The problem at this site on a bacterial cupin domain-containing protein is how to grip a surface made mostly of loops. Acidic and basic side chains sit among small hydrophobic patches and exposed backbone, so a binder has to combine nonpolar packing with well-placed polar partners.

Target sequence: MHDRLTPAAALAALEKVDTPFVKVFQHGSLEVEIYRPIGVDRQTPHRRDELYAVVAGRGQFFCGGERRPFEPGEVLFVPAGAEHRFEDFSEDFCTWVFFYGPDGGEAG

Starting minibinder, 77 residues: SLRRRLRKRMLRYVTRFAKKHPDDPELQRLFREFLGYYRRLEALDPGDIEEEDYLWRKLYRVYKAFMREVSKREPPR

All structures and outcomes here are computed, and none has been confirmed by experiment.

The binder uses helix 1, helix 3 and its C-terminal tail. Target residues are always labelled as such, and the rest belong to the binder. Each variant is compared with the parent sequence, meaning the best design up to that point.

## Variant 1: p.Arg3Val

The p.Arg3Val mutant is predicted to bind the target less avidly than the parent sequence. Arg3, early in helix 1, forms a salt bridge with target Glu91, whereas the short, uncharged valine finds no lasting partner. Tyr63 picks up a hydrogen bond to the backbone of target Ile38, but this apparently cannot repay the lost charge pair. Arg3 stays.

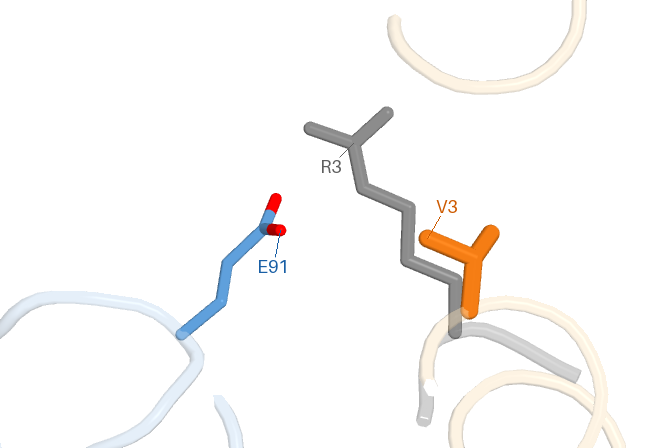
The p.Arg3Val substitution beside target Glu91, with the old side chain in gray, the new one in orange and target residues in blue. These views use one predicted model apiece and draw its polar contacts as dashes; only those that persist from model to model count as bonds in the text.

## Variant 2: p.Lys64Glu

For p.Lys64Glu, the computed binding verdict is neutral. Both side chains rest against target Gly39 and Val40, which suggests that this helix 3 position uses its methylene groups more than its charge. Elsewhere, Tyr60 gains a hydrogen bond to the backbone of target Gly39, while Arg77 loses its backbone pairing with target Arg42. Lys64 is retained.

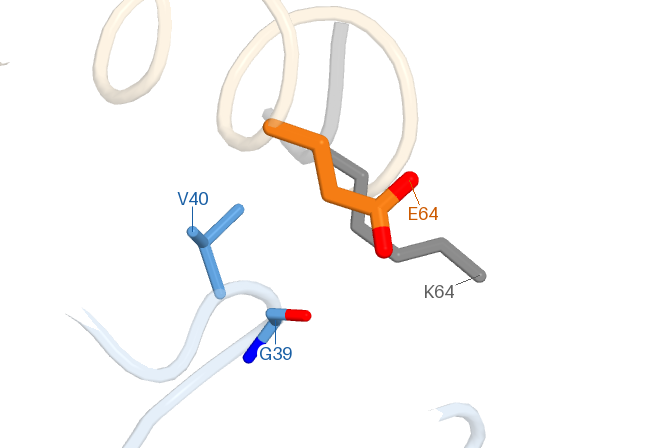
The p.Lys64Glu substitution with target Gly39 and Val40.

## Variant 3: p.Arg16Lys

Modelled binding after p.Arg16Lys moves neither up nor down appreciably. Arg16 in helix 1 only grazes target Asp18, while lysine hydrogen bonds to that residue's backbone. Arg12 also gains a bond to the backbone of target Glu15. The added contacts bring no clear benefit, and the substitution is not carried forward.

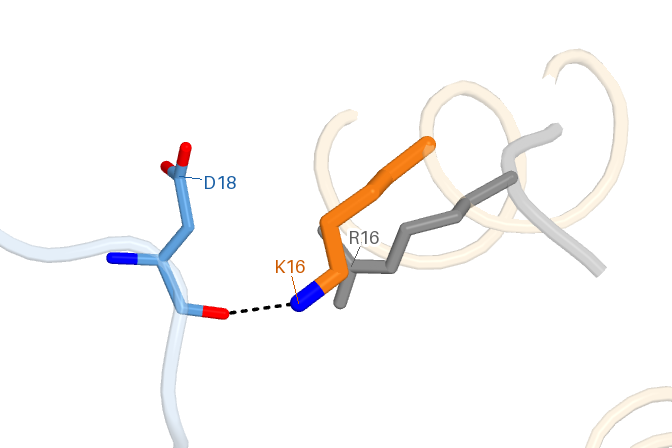
The p.Arg16Lys substitution next to target Asp18.

## Variant 4: p.Tyr63His

When evaluated, p.Tyr63His helps predicted binding. Tyr63 in helix 3 lies against target Ile38, and histidine keeps that contact while adding a hydrogen bond to the same residue's backbone. The compact imidazole plausibly suits a spot where a hydrophobic side chain adjoins exposed peptide groups. Tyr60 also bonds to the backbone of target Gly39, and Arg77 loses its backbone pairing with target Arg42. That same exchange accompanies the neutral p.Lys64Glu, so histidine's own contacts are the likelier explanation. This becomes the parent sequence.

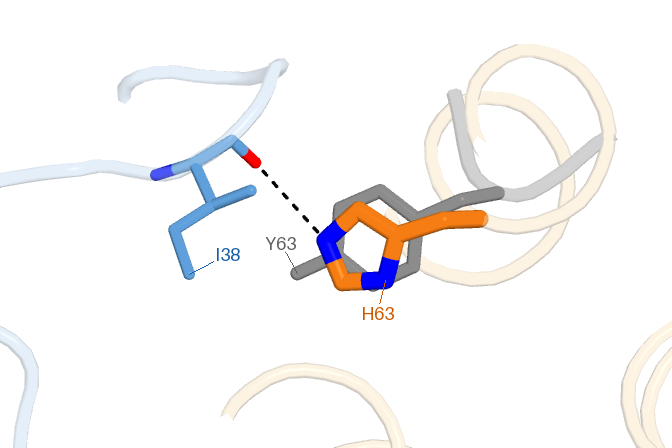
The p.Tyr63His substitution with target Ile38.

## Variant 5: p.Tyr54Val, p.Val70Leu and p.Pro76Gly

Taken together, p.Tyr54Val, p.Val70Leu and p.Pro76Gly are expected to give tighter binding than the parent sequence. In helix 3, position 54 has no stable target contact before or after, while the longer Leu70 settles against target Arg42, which valine only brushes. In the tail, glycine gives up most of proline's packing against target Arg42, Gln43 and Thr44.

Meanwhile, Met67 gains contact with target Arg42, and Arg77 recovers its backbone pairing with that residue and meets target Tyr35. A more flexible tail may seat Arg77 better, but no single substitution can take the credit. All three join the parent sequence.

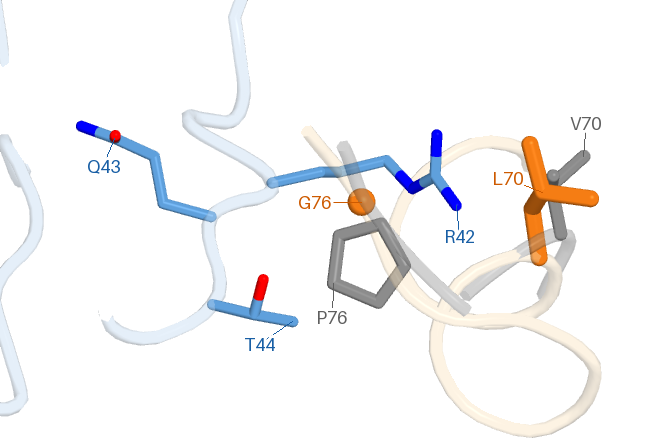
The p.Pro76Gly and p.Val70Leu substitutions with target Arg42, Gln43 and Thr44.

## Variant 6: p.Arg5Gly, p.Phe17Leu and p.Tyr60Arg

What p.Arg5Gly, p.Phe17Leu and p.Tyr60Arg do, basically, is reduce predicted binding. Positions 5 and 17 in helix 1 lose faint contacts with target Glu15 and Arg42, respectively. In helix 3, Arg60 forms a salt bridge with target Glu91, at the cost of tyrosine's packing and its hydrogen bond to the backbone of target Gly39.

Arg9 also lets go of the backbone of target Leu14, Val17 and Thr19 and bonds to that of target Arg36, bringing like charges close. That rearrangement may matter, as may glycine's tendency to loosen a helix, but the causes cannot be separated. The variant is dropped.

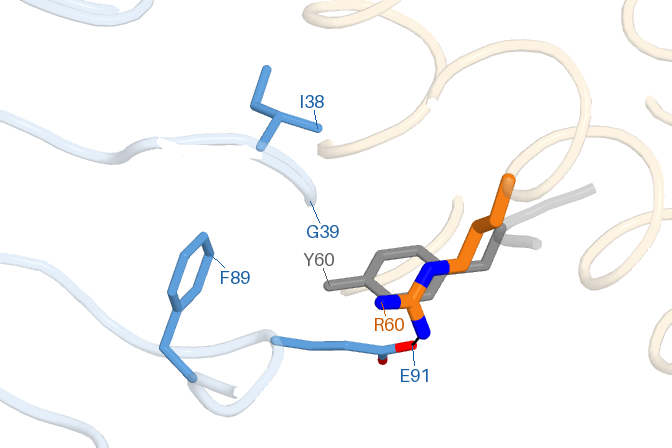
The p.Tyr60Arg substitution with target Ile38, Gly39, Phe89 and Glu91.

## Variant 7: p.Leu6Phe, p.Tyr60Phe and p.Arg77Leu

The mutant carrying p.Leu6Phe, p.Tyr60Phe and p.Arg77Leu is predicted to bind far less avidly. It cannot be placed reliably on the target, so only the old contacts offer clues. Leu6 sits against target Ile38, and Tyr60 bonds to the backbone of target Gly39. Arg77 lies against target Phe21, Tyr35 and Gln43 and forms a salt bridge with target Glu33, which leucine cannot do. Any of the changes could contribute, and none is kept.

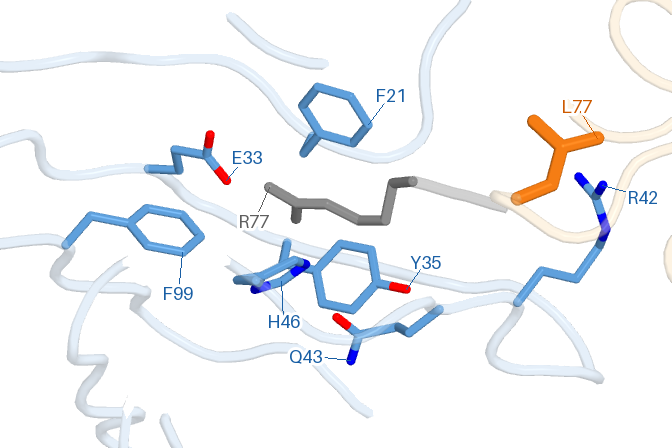
The p.Arg77Leu substitution laid onto the parent's pose, with target Phe21, Glu33, Tyr35 and Gln43.

## Variant 8: p.Glu74Asn

For p.Glu74Asn, the modelled binding verdict is unfavorable. This tail position hydrogen bonds to target Arg42 through its own backbone with either side chain, and the one contact lost is distant, between Arg9 and target Leu14. The contacts do not readily explain the result, though removing a negative charge near target Arg42 might play a part. Glu74 stays.

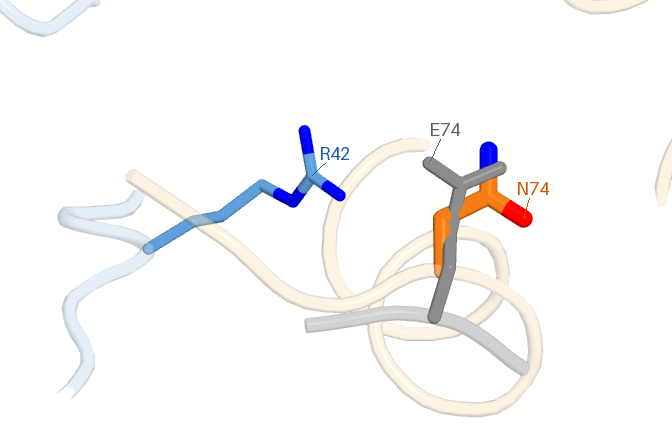
The p.Glu74Asn substitution beside target Arg42.

## Variant 9: p.Arg77Met

Computed binding after p.Arg77Met moves sharply downward, and no dependable bound arrangement emerges. Methionine is long and flexible and could in principle make the same backbone bonds to target Arg42 and Thr44. It lacks the guanidinium group, however, so the likely loss is a cation that pairs with target Glu33 beside the rings of target Phe21 and Tyr35. Arg77 is retained.

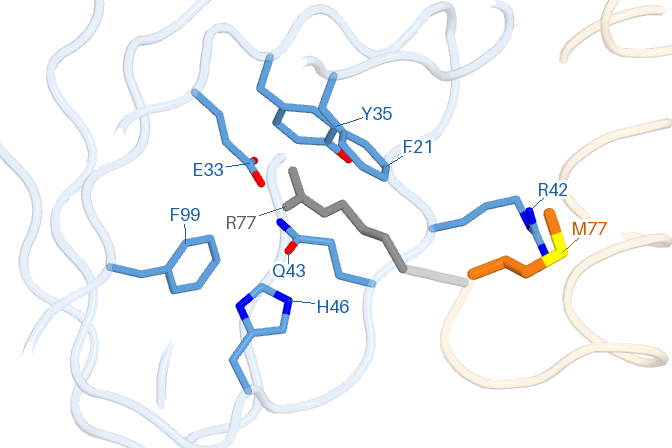
The p.Arg77Met substitution laid onto the parent's pose, with target Phe21, Glu33, Tyr35 and Arg42.

## Variant 10: p.Gly76Ser

On evaluation, p.Gly76Ser hurts predicted binding. Glycine only skims target Arg42 and Thr44, while serine makes fuller contact with target Arg42. More contact is evidently not enough, perhaps because glycine permits a backbone shape that suits the neighboring Arg77. Gly76 stays.

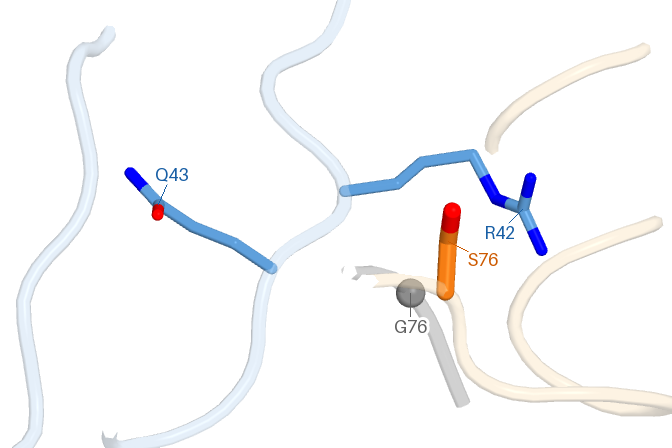
The p.Gly76Ser substitution with target Arg42 and Gln43.

## Variant 11: p.Arg9Tyr, p.Leu70Gln and p.Glu74Arg

In combination, p.Arg9Tyr, p.Leu70Gln and p.Glu74Arg are expected to make binding much less tight, and the resulting complex is too uncertain to interpret. In the parent sequence, Arg9 bonds to the backbone of target Leu14, Val17 and Thr19, a network that a tyrosine hydroxyl could hardly reproduce. Gln70 makes a packing partner of target Arg42 polar, and Arg74 puts a positive charge near that same residue. Each is a plausible liability, and all are discarded.

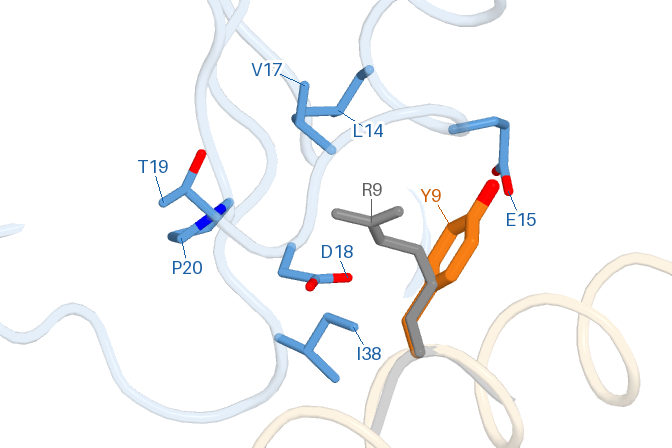
The p.Arg9Tyr substitution laid onto the parent's pose, with target Leu14, Glu15, Val17 and Thr19.

## Variant 12: p.Arg12Leu, p.Arg16Phe and p.Tyr60Phe

What p.Arg12Leu, p.Arg16Phe and p.Tyr60Phe do is greatly reduce modelled binding, leaving no trustworthy placement. In the parent sequence, both arginines engage target Asp18, Arg12 by a salt bridge and Arg16 by packing and a bond to its backbone. Hydrophobic replacements probably suit that acidic loop poorly, although Phe60 also lacks the hydroxyl that bonds to target Gly39. The parent sequence is unchanged.

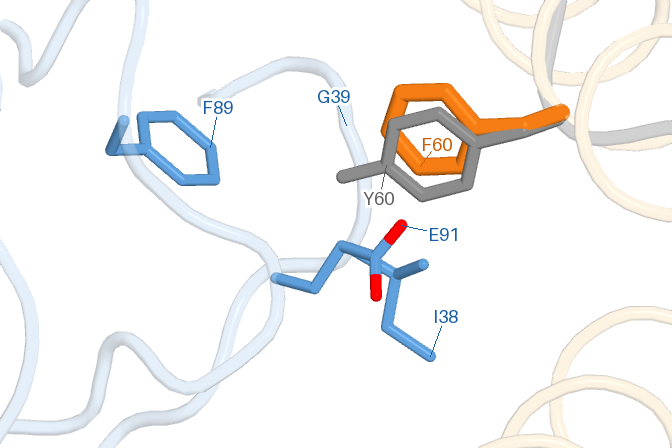
The p.Tyr60Phe substitution laid onto the parent's pose, with target Ile38, Gly39, Phe89 and Glu91.

## Variant 13: p.Tyr60Phe

The single p.Tyr60Phe mutant is predicted to bind about as well as the parent sequence. The ring still rests on target Gly39, although the hydrogen bond there and the contact with target Glu91 disappear. The hydroxyl thus looks dispensable, which points toward the accompanying substitutions as the main trouble in variants 7 and 12. Tyr60 stays.

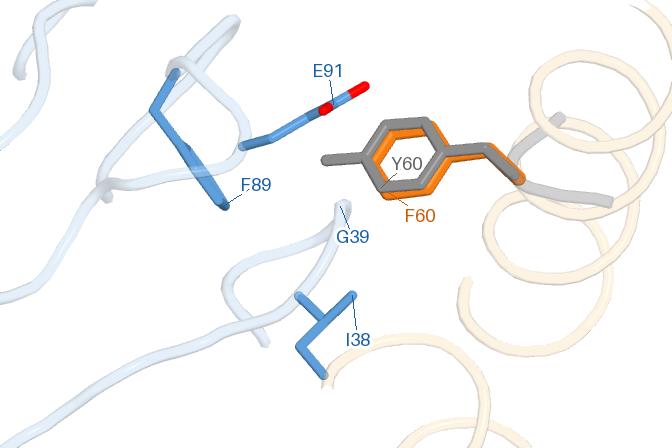
The p.Tyr60Phe substitution with target Ile38, Gly39, Phe89 and Glu91.

## Variant 14: p.Gly76Gln

For p.Gly76Gln, the computed binding verdict is strongly unfavorable. Glutamine both packs against and hydrogen bonds to target Arg42, but the flanking Pro75 and Arg77 lose their backbone bonds to that residue. As with serine, a side chain here seems to gain local contact at the expense of the tail's overall fit. Gly76 is retained.

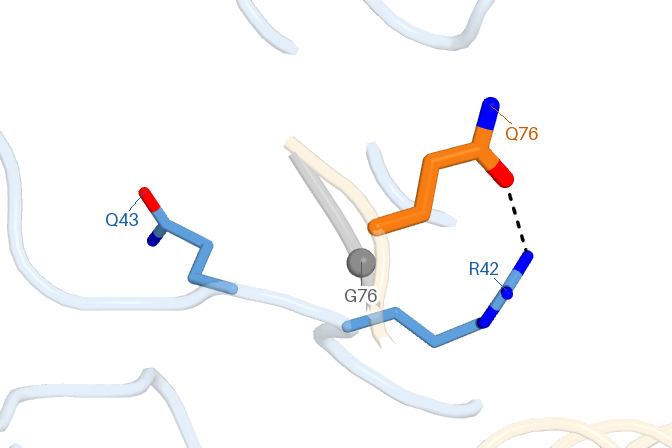
The p.Gly76Gln substitution with target Arg42 and Gln43.

## Variant 15: p.Arg9Asp

Predicted binding after p.Arg9Asp moves steeply downward, with no credible bound structure. Arginine can donate hydrogen bonds to the backbone carbonyls of target Leu14, Val17 and Thr19. Aspartate is short, cannot donate in the same way, and would probably be repelled by target Glu15 and Asp18. Arg9 stays.

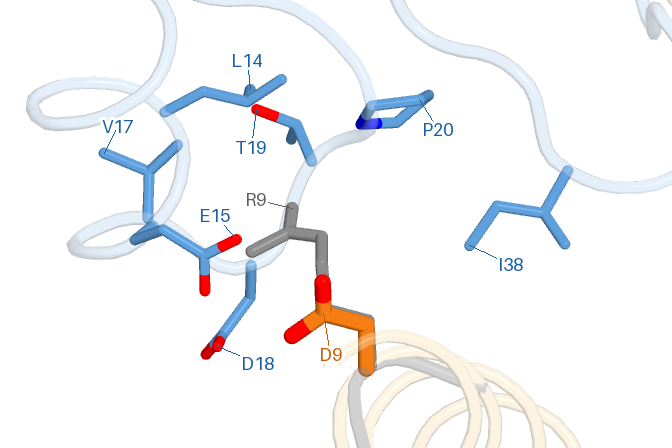
The p.Arg9Asp substitution laid onto the parent's pose, with target Leu14, Glu15, Val17, Asp18 and Thr19.

## Variant 16: p.Leu6Met

When evaluated, p.Leu6Met badly hurts modelled binding. Methionine keeps leucine's contact with target Ile38 and also reaches target Glu91, so the contacts do not account for the drop. The branched, less flexible leucine may simply fit this part of helix 1 better, and it is kept.

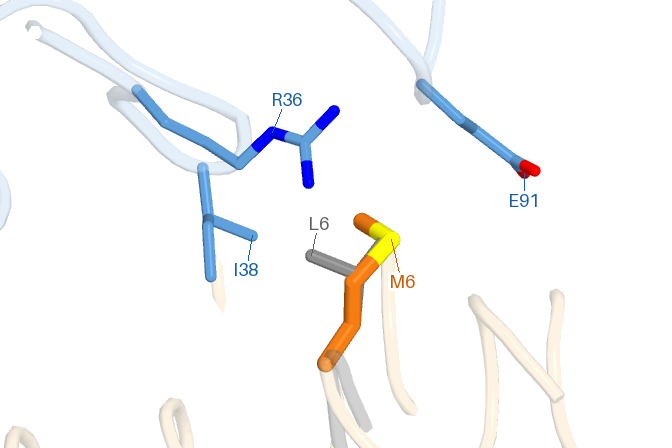
The p.Leu6Met substitution with target Arg36, Ile38 and Glu91.

## Variant 17: p.Met67Ala

Taken alone, p.Met67Ala is expected to give tighter binding than the parent sequence. Met67 in helix 3 lies against target Val40 and Arg42, whereas alanine meets only target Val40. Arg16 also loses its contacts with target Asp18. These losses do not explain a gain, but a small, helix-favoring residue may leave target Arg42 more room among its other partners. The substitution is carried forward.

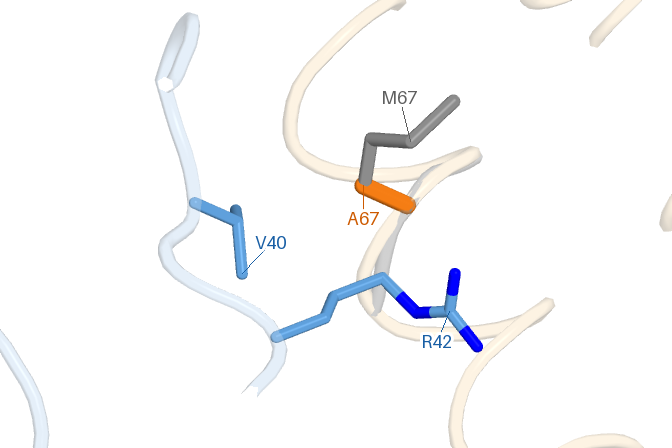
The p.Met67Ala substitution with target Val40 and Arg42.

## The resulting design and what the predictions favor

The best design overall carries p.Tyr54Val, p.Tyr63His, p.Met67Ala, p.Val70Leu and p.Pro76Gly. It is predicted to bind far better than the start, with a confidently modelled interface.

Final sequence: SLRRRLRKRMLRYVTRFAKKHPDDPELQRLFREFLGYYRRLEALDPGDIEEEDVLWRKLYRVHKAFARELSKREPGR

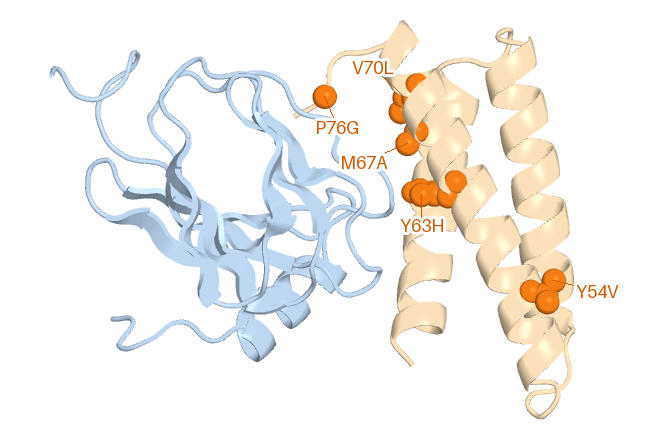
The whole final complex, with the target in pale blue, the binder in pale orange and side chains that differ from the start as orange spheres.

The predictions most clearly favor two arginine anchors: Arg9 against the backbone of target Leu14, Val17 and Thr19, and Arg77 beside target Glu33, Phe21 and Tyr35. They also favor Arg3 opposite target Glu91 and, on evidence from a combined variant, positive charge facing target Asp18, where Arg12 forms the salt bridge.

Around target Ile38, they favor leucine at position 6 and histidine at 63. Position 60 accepts tyrosine or phenylalanine against target Gly39, and position 64 tolerates charge reversal. Near target Arg42, the preferred set is a small residue at 67, glutamate at 74 and glycine at 76, with Leu70 supported only as part of a group.

The changes to avoid, by these predictions, are removing or reversing the anchoring charges, swapping Leu6 for methionine, and adding a side chain at position 76, even when the replacement makes more contact with the target.